Single-residue replacements in a minibinder against a SpoOB alpha-helical domain

The starting design is a 72-residue minibinder that lies against the helices of a SpoOB alpha-helical domain-containing protein from Bacillales.

Target sequence, possibly one domain of the protein: MMIKEYVMKALDVYTRAKHDLSNQLQMITSYLELEEYDKAKDSGAKWMTVIREEQKLFQLPWPNFLEAVIDHKTRSQNYSWRFEVNTSGDCVSDTFITKQFNCWMDFIHHISATGRQLIEIELYDDQDALEVCFILSGGNYTDIQGNDAFDWELSESILTAKFKINR

Starting design: SPKEFIAKLVFAFVKSFIGIVLGPNLSPEEIEKIEEKVYEKIKELISSGEAKNPDELVDKVVEYVIELVEEQ

The two are predicted to dock like this:
């Protein structure tokens, strides 16, 4: 059986994510067994939202960007990923957003943390522009300074790199 | 029902990765047919009791998806 490199990378990401799926199902099953139905519903709804936002991301017309996301997820298990997608992605340069994403990932790659960090990508249409936020949390960022590539919001616990793409 | 709730959650996760893995190479119609097979497999595993716990359910569903991907 021959499998293309992209398919192999995506399968690796999927296989490694199965433990998260199993953990979520065990938690929800435990709530159901304890007849804590409101907790089961709340946990399921939160998880469904996480899944739905990822689905929306992978429907964007940015094939190079999406390949970069898969590549980074494959290469590192140090990050959890969350997405908030409120755009169709139309009239946005795939090359440009991919460059910005790789710049962000190169920047945060050098940040050490003792535990798993969370990467959030937020995409929001605002009239004639796409607002993009790259967010890192779960570490200590007291000594981190931004660069000229983004509009930074920095704190000891959260790094936010922002930019707009005019359409 | 609890079983249907669990089936929908597992399917939502797997549907996302089917689209990611196979989307570049298959038409939307071909993807939909694979998704239907996976959903039926999930329901079968849950109703038959073949999957005794969440870990075993996830393992069997992931194994089935890998088989379908390799057939493409």
């Amino acid at each position: 059986m021959m499998i293309k490199e992209y398919v192999m990378k995506a399968l690796d990401v999927y296989t490694r994510a199965k433990h998260d799926l199993s953990n979520q199902l065990q938690m929800i099953t435990s709530y159901l067994e304890l007849e804590e139905y409101d907790k089961a519903k709340d946990s399921g709804a939160k998880w469904m939202t996480v899944i739905r936002e990822e689905q929306k991301l992978f429907q964007l017309p940015w094939p190079n960007f999406l390949e970069a996301v898969i590549d980074h997820k494959t290469r590192s298990q140090n990050y959890s990923w969350r997405f908030e997608v409120n755009t169709s992605g139309d009239c946005v340069s795939d090359t440009f957003i991919t460059k910005q994403f790789n710049c962000w990932m190169d920047f945060i790659h050098h940040i050490s943390a003792t535990g798993r960090q969370l990467i959030e990508i937020e995409l929001y249409d605002d009239q004639d522009a796409l607002e993009v936020c790259f967010i890192l949390s779960g570490g200590n960022y007291t000594d981190i300074q931004g660069n000229d590539a983004f509009d930074w919001e920095l704190s000891e616990s959260i790094l936010t790199a922002k930019f707009k793409i005019n359409r | 029902s609890p079983k249907e709730f669990i089936a929908k959650l597992v399917f939502a996760f797997v549907k996302s990765f089917i689209g990611i893995v196979l989307g570049p190479n298959l038409s939307p119609e071909e993807i939909e047919k694979i998704e239907e097979k996976v959903y039926e497999k999930i329901k079968e595993l849950i109703s038959s009791g073949e999957a005794k716990n969440p870990d075993e359910l996830v393992d069997k569903v992931v194994e089935y998806v890998i088989e379908l991907v390799e057939e493409q």

Binder helix 1 follows a long, mostly hydrophobic strip of the target, from Leu25 and Ile28, past Trp47 and Tyr14, to Ala10 and Tyr6. Binder helix 3 runs alongside, setting Pro54 and Val58 against the target and forming a salt bridge from Asp59 to target Lys18.

All structures and binding outcomes here are a computer model's predictions, not measurements. Each variant is made from and compared with the running best, initially the starting design, and a replacement is carried forward only where stated.

(1) V21W replaces binder Val21, which rests against target Val7, Ala10 and Leu11 near the end of helix 1. Predicted binding is reduced. The variant cannot be placed reliably on the target, so its contacts are unknown, but an indole ring may be too bulky for this site.

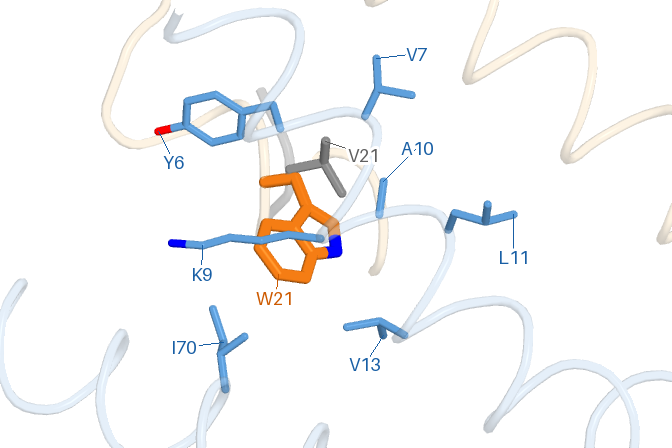
V21W, with the old side chain in gray, the new in orange, and target residues including Val7, Ala10 and Leu11 in blue. The close-ups each come from a single predicted structure, whose polar contacts are dashed; the text counts only contacts that most of the models share.

(2) N25W changes binder Asn25, a helix 1 residue that only grazes target Val7. Predicted binding is essentially unchanged. The tryptophan reaches target Ile3, Tyr6 and Val7, and binder Leu9 gains target Leu25. Contacts at this edge may be too exposed to contribute much.

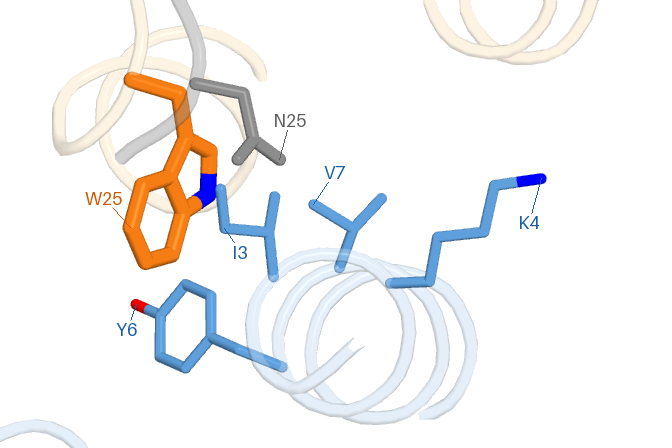
N25W beside target Ile3, Tyr6 and Val7.

(3) V21L lengthens the binder side chain facing target Val7, Ala10 and Leu11. The replacement is predicted to weaken binding. Leucine keeps these partners, while binder Ile20 and Ile66 add packing with target Tyr6 and Leu11, respectively. The contacts do not explain the loss, though compact valine may fit with less strain.

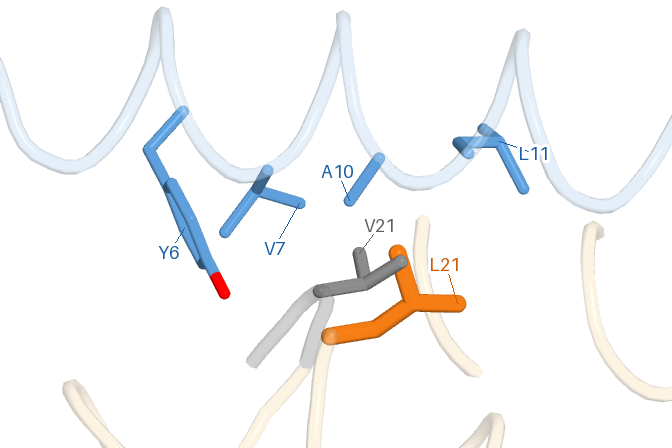
V21L with target Val7, Ala10 and Leu11.

(4) I6Y puts an aromatic ring early in helix 1, where binder Ile6 touches target Leu25 and Leu32. Predicted binding is reduced, and the binder's placement becomes uncertain. This leucine patch probably accommodates an aliphatic side chain better than a larger ring with a polar tip.

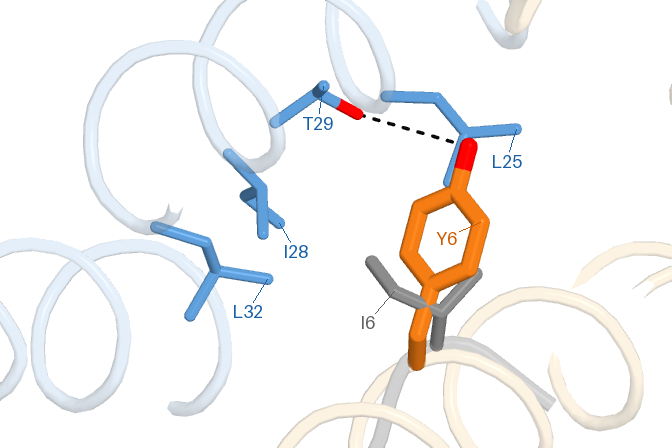
I6Y near target Leu25, Ile28 and Leu32.

(5) A12L enlarges binder Ala12, whose methyl group projects from helix 1 toward target Met48. This is predicted to weaken binding. No dependable bound arrangement emerges, and the helices may approach too closely here to admit leucine.

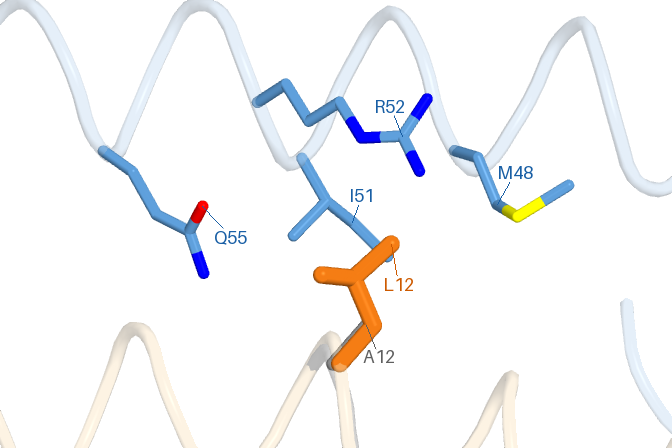
A12L alongside target Met48, Ile51 and Arg52.

(6) I20V shortens binder Ile20 in helix 1, which contacts target Phe58 and makes a backbone hydrogen bond to target Tyr6. Predicted binding is reduced. Valine touches both aromatic residues, but the hydrogen bond is absent. Isoleucine's extra carbon plausibly fills the site better and helps position the backbone.

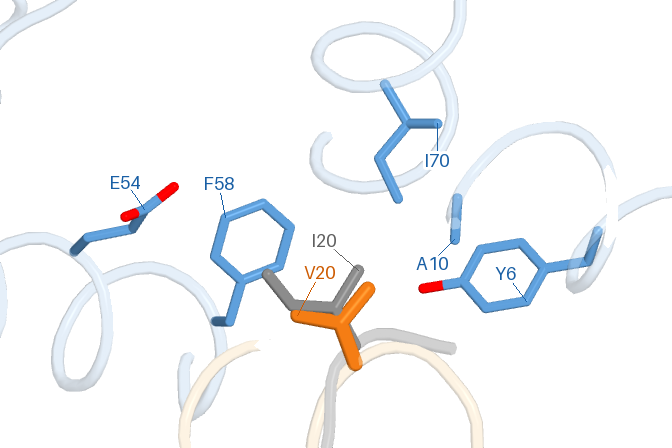
I20V among target Tyr6, Glu54 and Phe58.

(7) V62N introduces an amide into helix 3, where binder Val62 makes only marginal contact with target Lys18. Predicted binding stays about the same. Asparagine lies against target Tyr14, suggesting that this position is open enough to tolerate a polar group.

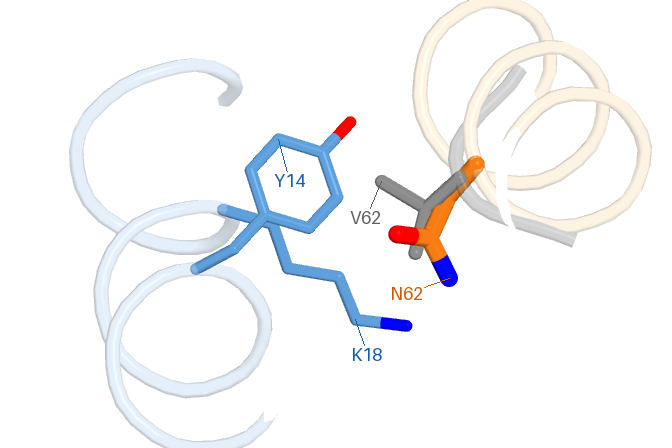
V62N with target Tyr14 and Lys18.

(8) V21D gives a negative charge to the binder position that meets target Val7, Ala10 and Leu11. It is predicted to weaken binding, and the complex cannot be modelled with confidence. A carboxylate would likely shed water on this nonpolar patch without finding a compensating partner.

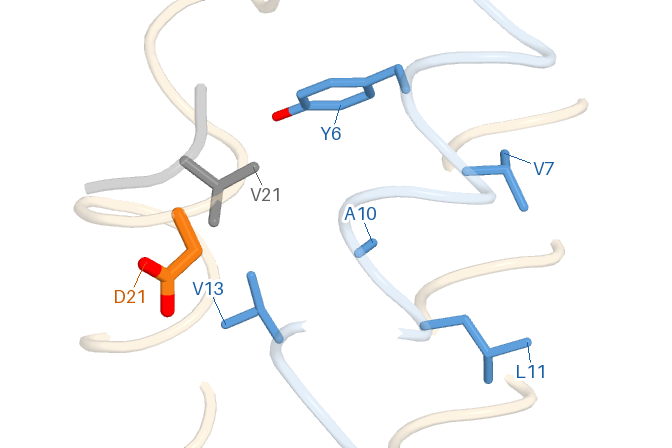
V21D facing target Val7, Ala10 and Leu11.

(9) F13Y adds a hydroxyl to binder Phe13, which sits midway along helix 1 among target Tyr14, Leu21 and Trp47. Predicted binding is improved, and the variant becomes the running best. Tyrosine retains contact with target Leu21 and Trp47 and hydrogen-bonds to the backbone of target Tyr14; binder Ile66 also gains target Leu11. The benefit probably comes from adding a polar anchor while preserving aromatic packing.

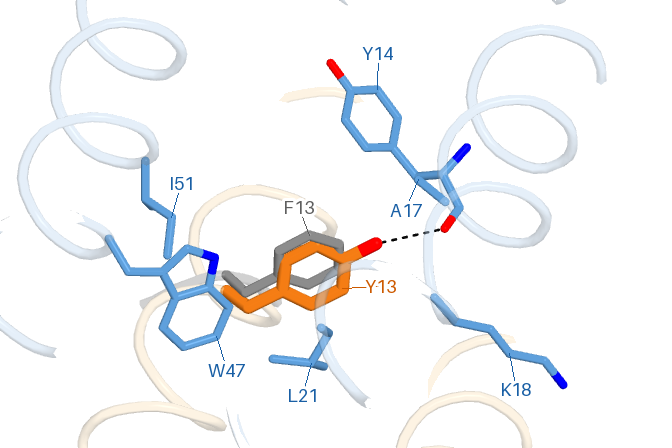
F13Y among target Tyr14, Ala17, Leu21 and Trp47.

(10) I20E places an acid at binder Ile20, which now touches target Tyr14, Glu54 and Phe58 and retains its backbone hydrogen bond to target Tyr6. Predicted binding is greatly reduced. No reliable placement is found, but burying a charge among aromatic rings and beside another glutamate is a likely cause.

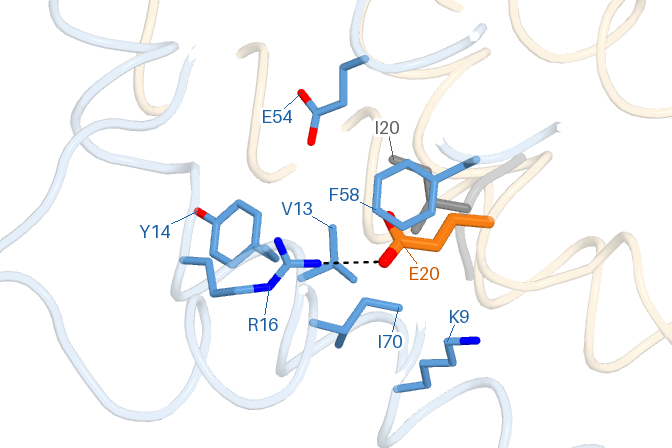
I20E with target Tyr14, Glu54 and Phe58.

(11) P54I replaces binder Pro54, which lies early in helix 3 against target Leu25 and Gln26. The replacement is predicted to weaken binding sharply, leaving the bound geometry unresolved. Proline often suits a helix's first turn, and its compact ring may both set the local backbone and fit where isoleucine cannot.

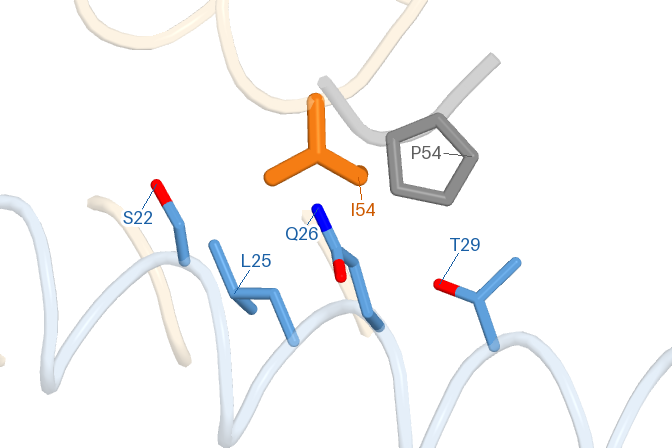
P54I beside target Ser22, Leu25 and Gln26.

(12) P24R exchanges binder Pro24, which touches target Tyr6 at the end of helix 1, for a long, positively charged residue. This is predicted to strengthen binding, and the running best becomes F13Y+P24R. Arginine keeps target Tyr6 and extends to target Leu66. Its reach may account for the gain, although removing proline could also relax the helix.

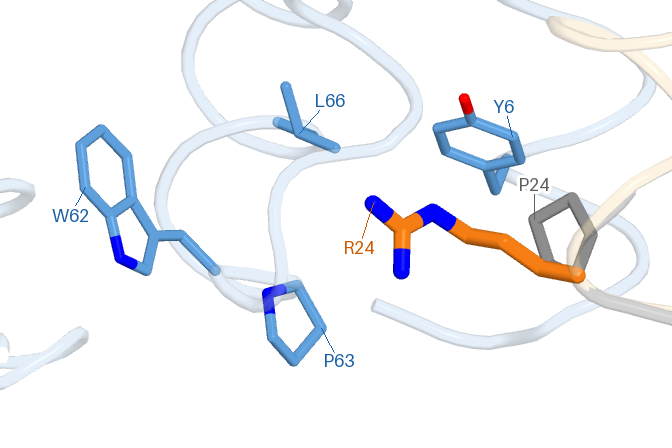
P24R near target Tyr6, Pro63 and Leu66.

(13) I20E is now made on F13Y+P24R, where binder Ile20 still contacts target Tyr14, Glu54 and Phe58 and has its backbone hydrogen bond to target Tyr6. Predicted binding is again greatly reduced, with no trustworthy model of the complex. The arginine a helical turn away apparently does not offset the cost of the acid.

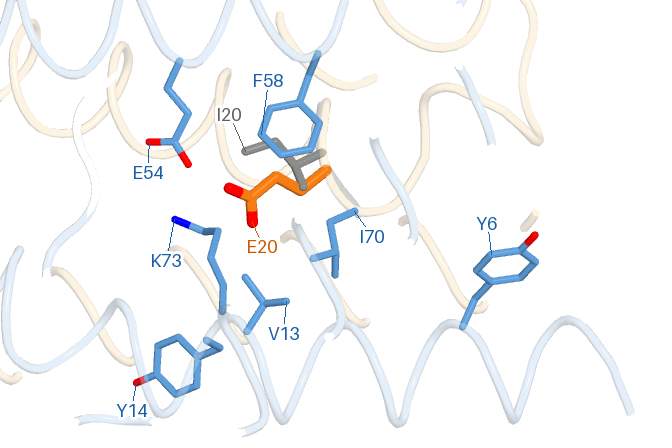
I20E among target Tyr6, Tyr14, Glu54 and Phe58.

(14) F17L removes the aromatic ring of binder Phe17, which spans target Leu11 and Tyr14 from helix 1. There is little change in predicted binding. Leucine keeps only target Tyr14, and binder Val62 loses target Lys18. A smaller hydrophobic residue seems sufficient here.

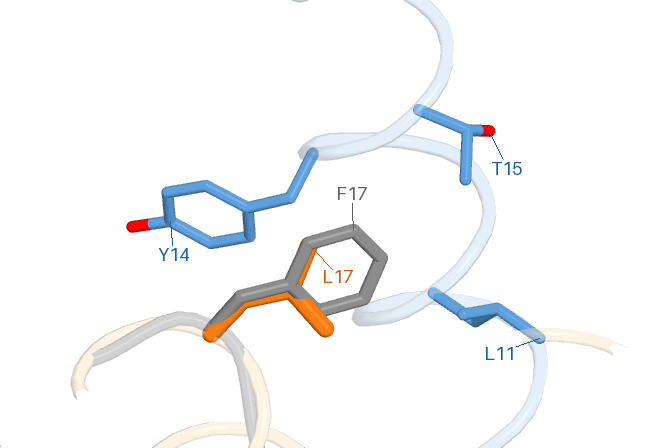
F17L alongside target Leu11, Tyr14 and Thr15.

(15) V21M brings a long, flexible side chain to binder Val21, currently in contact with target Val7 and Ala10. It is predicted to weaken binding markedly. Methionine meets target Ala10 and Leu11, while binder Val62 and Val69 lose target Lys18 and Leu11, respectively. Its length may displace helix 3, consistent with this site preferring a small nonpolar residue.

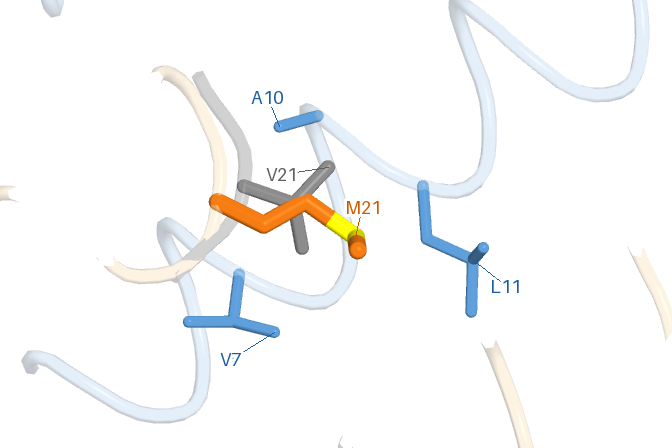
V21M with target Val7, Ala10 and Leu11.

(16) L9I moves the side-chain branch of binder Leu9, a helix 1 residue nestled among target Leu25, Ile28, Gly44 and Met48. Predicted binding is effectively unchanged. Isoleucine keeps the same neighbors, although binder Tyr13 loses target Trp47. This hydrophobic pocket appears to accept either isomer.

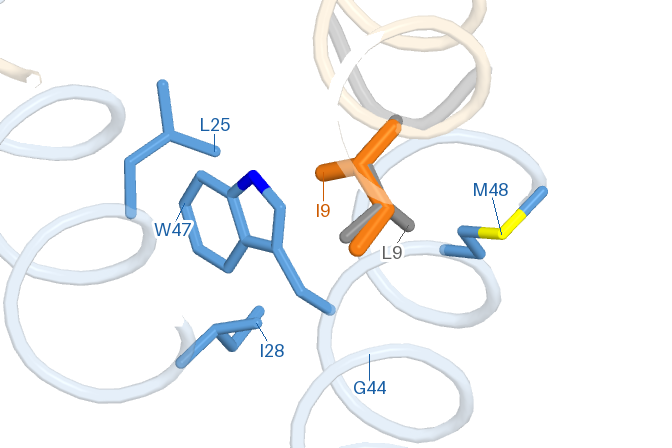
L9I among target Leu25, Ile28, Gly44, Trp47 and Met48.

(17) S16L substitutes a larger, nonpolar residue for binder Ser16, which touches target Gln55 from helix 1. Predicted binding is greatly improved, and the replacement joins the running best. Leucine contacts target Ile51, Glu54 and Gln55. Binder Leu9 gains a backbone hydrogen bond to target Trp47, binder Tyr13 and Phe17 reach target Ala17 and Thr15, respectively, and binder Ile20 leaves target Glu54. Leucine likely fills a gap lined by target Ile51 and the methylene groups of its polar neighbors, and may also stabilize the helix.

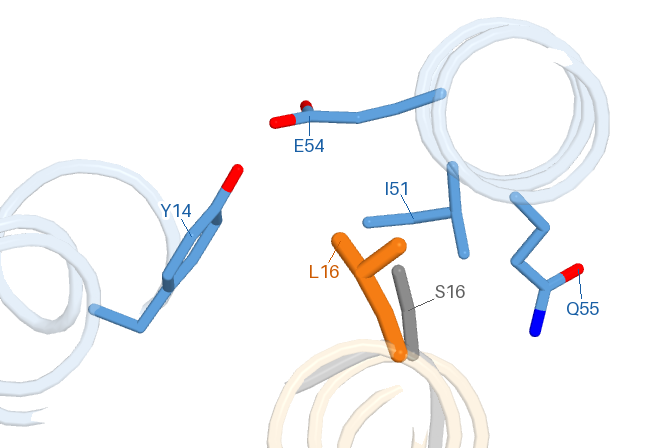
S16L beside target Ile51, Glu54 and Gln55.

(18) L16T puts a short, branched, polar residue where binder Leu16 meets target Ile51, Glu54 and Gln55. This is predicted to weaken binding. Threonine reaches only target Gln55, and the contact changes elsewhere that accompanied leucine are reversed. Its resemblance to serine suggests that nonpolar reach matters here.

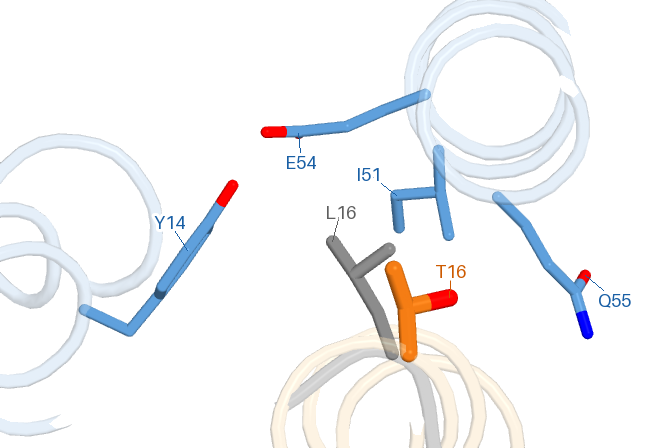
L16T with target Ile51, Glu54 and Gln55.

(19) I20E is made on F13Y+S16L+P24R, where binder Ile20 touches target Tyr14 and Phe58, but no longer Glu54, and keeps its backbone hydrogen bond to target Tyr6. Predicted binding is greatly reduced. The glutamate retains target Phe58 but lies close to target Glu54, suggesting charge repulsion. Binder residues 9, 13 and 20 lose their hydrogen bonds to the target, and new contacts, including a hydrogen bond from binder Asp55 to target Ser22, evidently do not compensate.

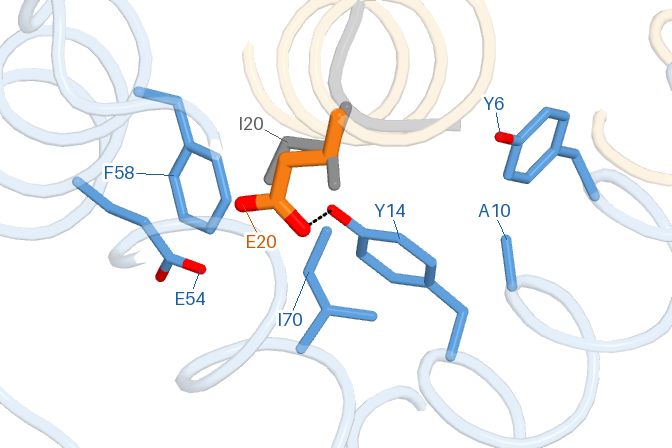
I20E near target Tyr6, Tyr14, Glu54 and Phe58.

The best design overall is F13Y+S16L+P24R, with a confidently modelled interface and predicted binding greatly improved over the start.

Its sequence: SPKEFIAKLVFAYVKLFIGIVLGRNLSPEEIEKIEEKVYEKIKELISSGEAKNPDELVDKVVEYVIELVEEQ

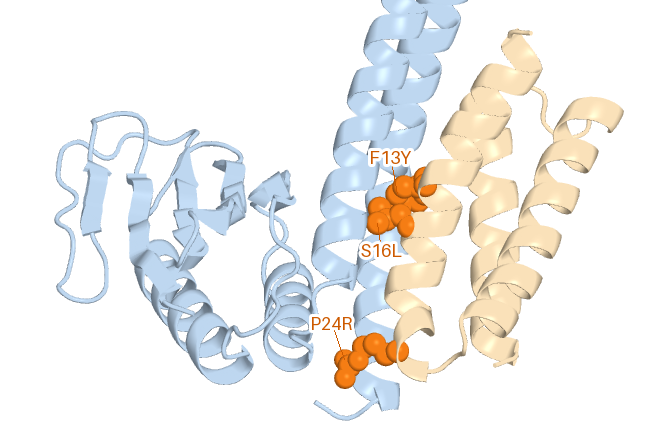
The final complex, with the target in pale blue, the binder in pale orange, and the side chains of F13Y+S16L+P24R as orange spheres.

The predictions favor a binder whose helix 1 presents a closely fitted hydrophobic face. Binder position 16, the site of the largest gain, favors leucine over serine or threonine, apparently because it reaches target Ile51. Position 13 favors tyrosine, which combines ring packing with a hydrogen bond to the backbone of target Tyr14. Position 24 favors arginine, which lies against target Tyr6 and, in the final model, forms a salt bridge with target Glu67. Binder Ile6, Ala12, Ile20 and Val21 are preferred to every alternative tried, as is Pro54 in helix 3. Binder Phe5, Val10, Asp55, Val58 and Asp59 also form part of the interface, but their importance is untested.

Binder positions 9 and 17 each tolerate another hydrophobic residue, and the replacements at positions 25 and 62 make little difference, so added contacts alone do not ensure better predicted binding. The predictions disfavor extra bulk at binder positions 6, 12 and 21, shortening Ile20, and exchanging Pro54 for isoleucine. They also disfavor acids on the hydrophobic face, at binder position 21 and above all at position 20, beside target Glu54.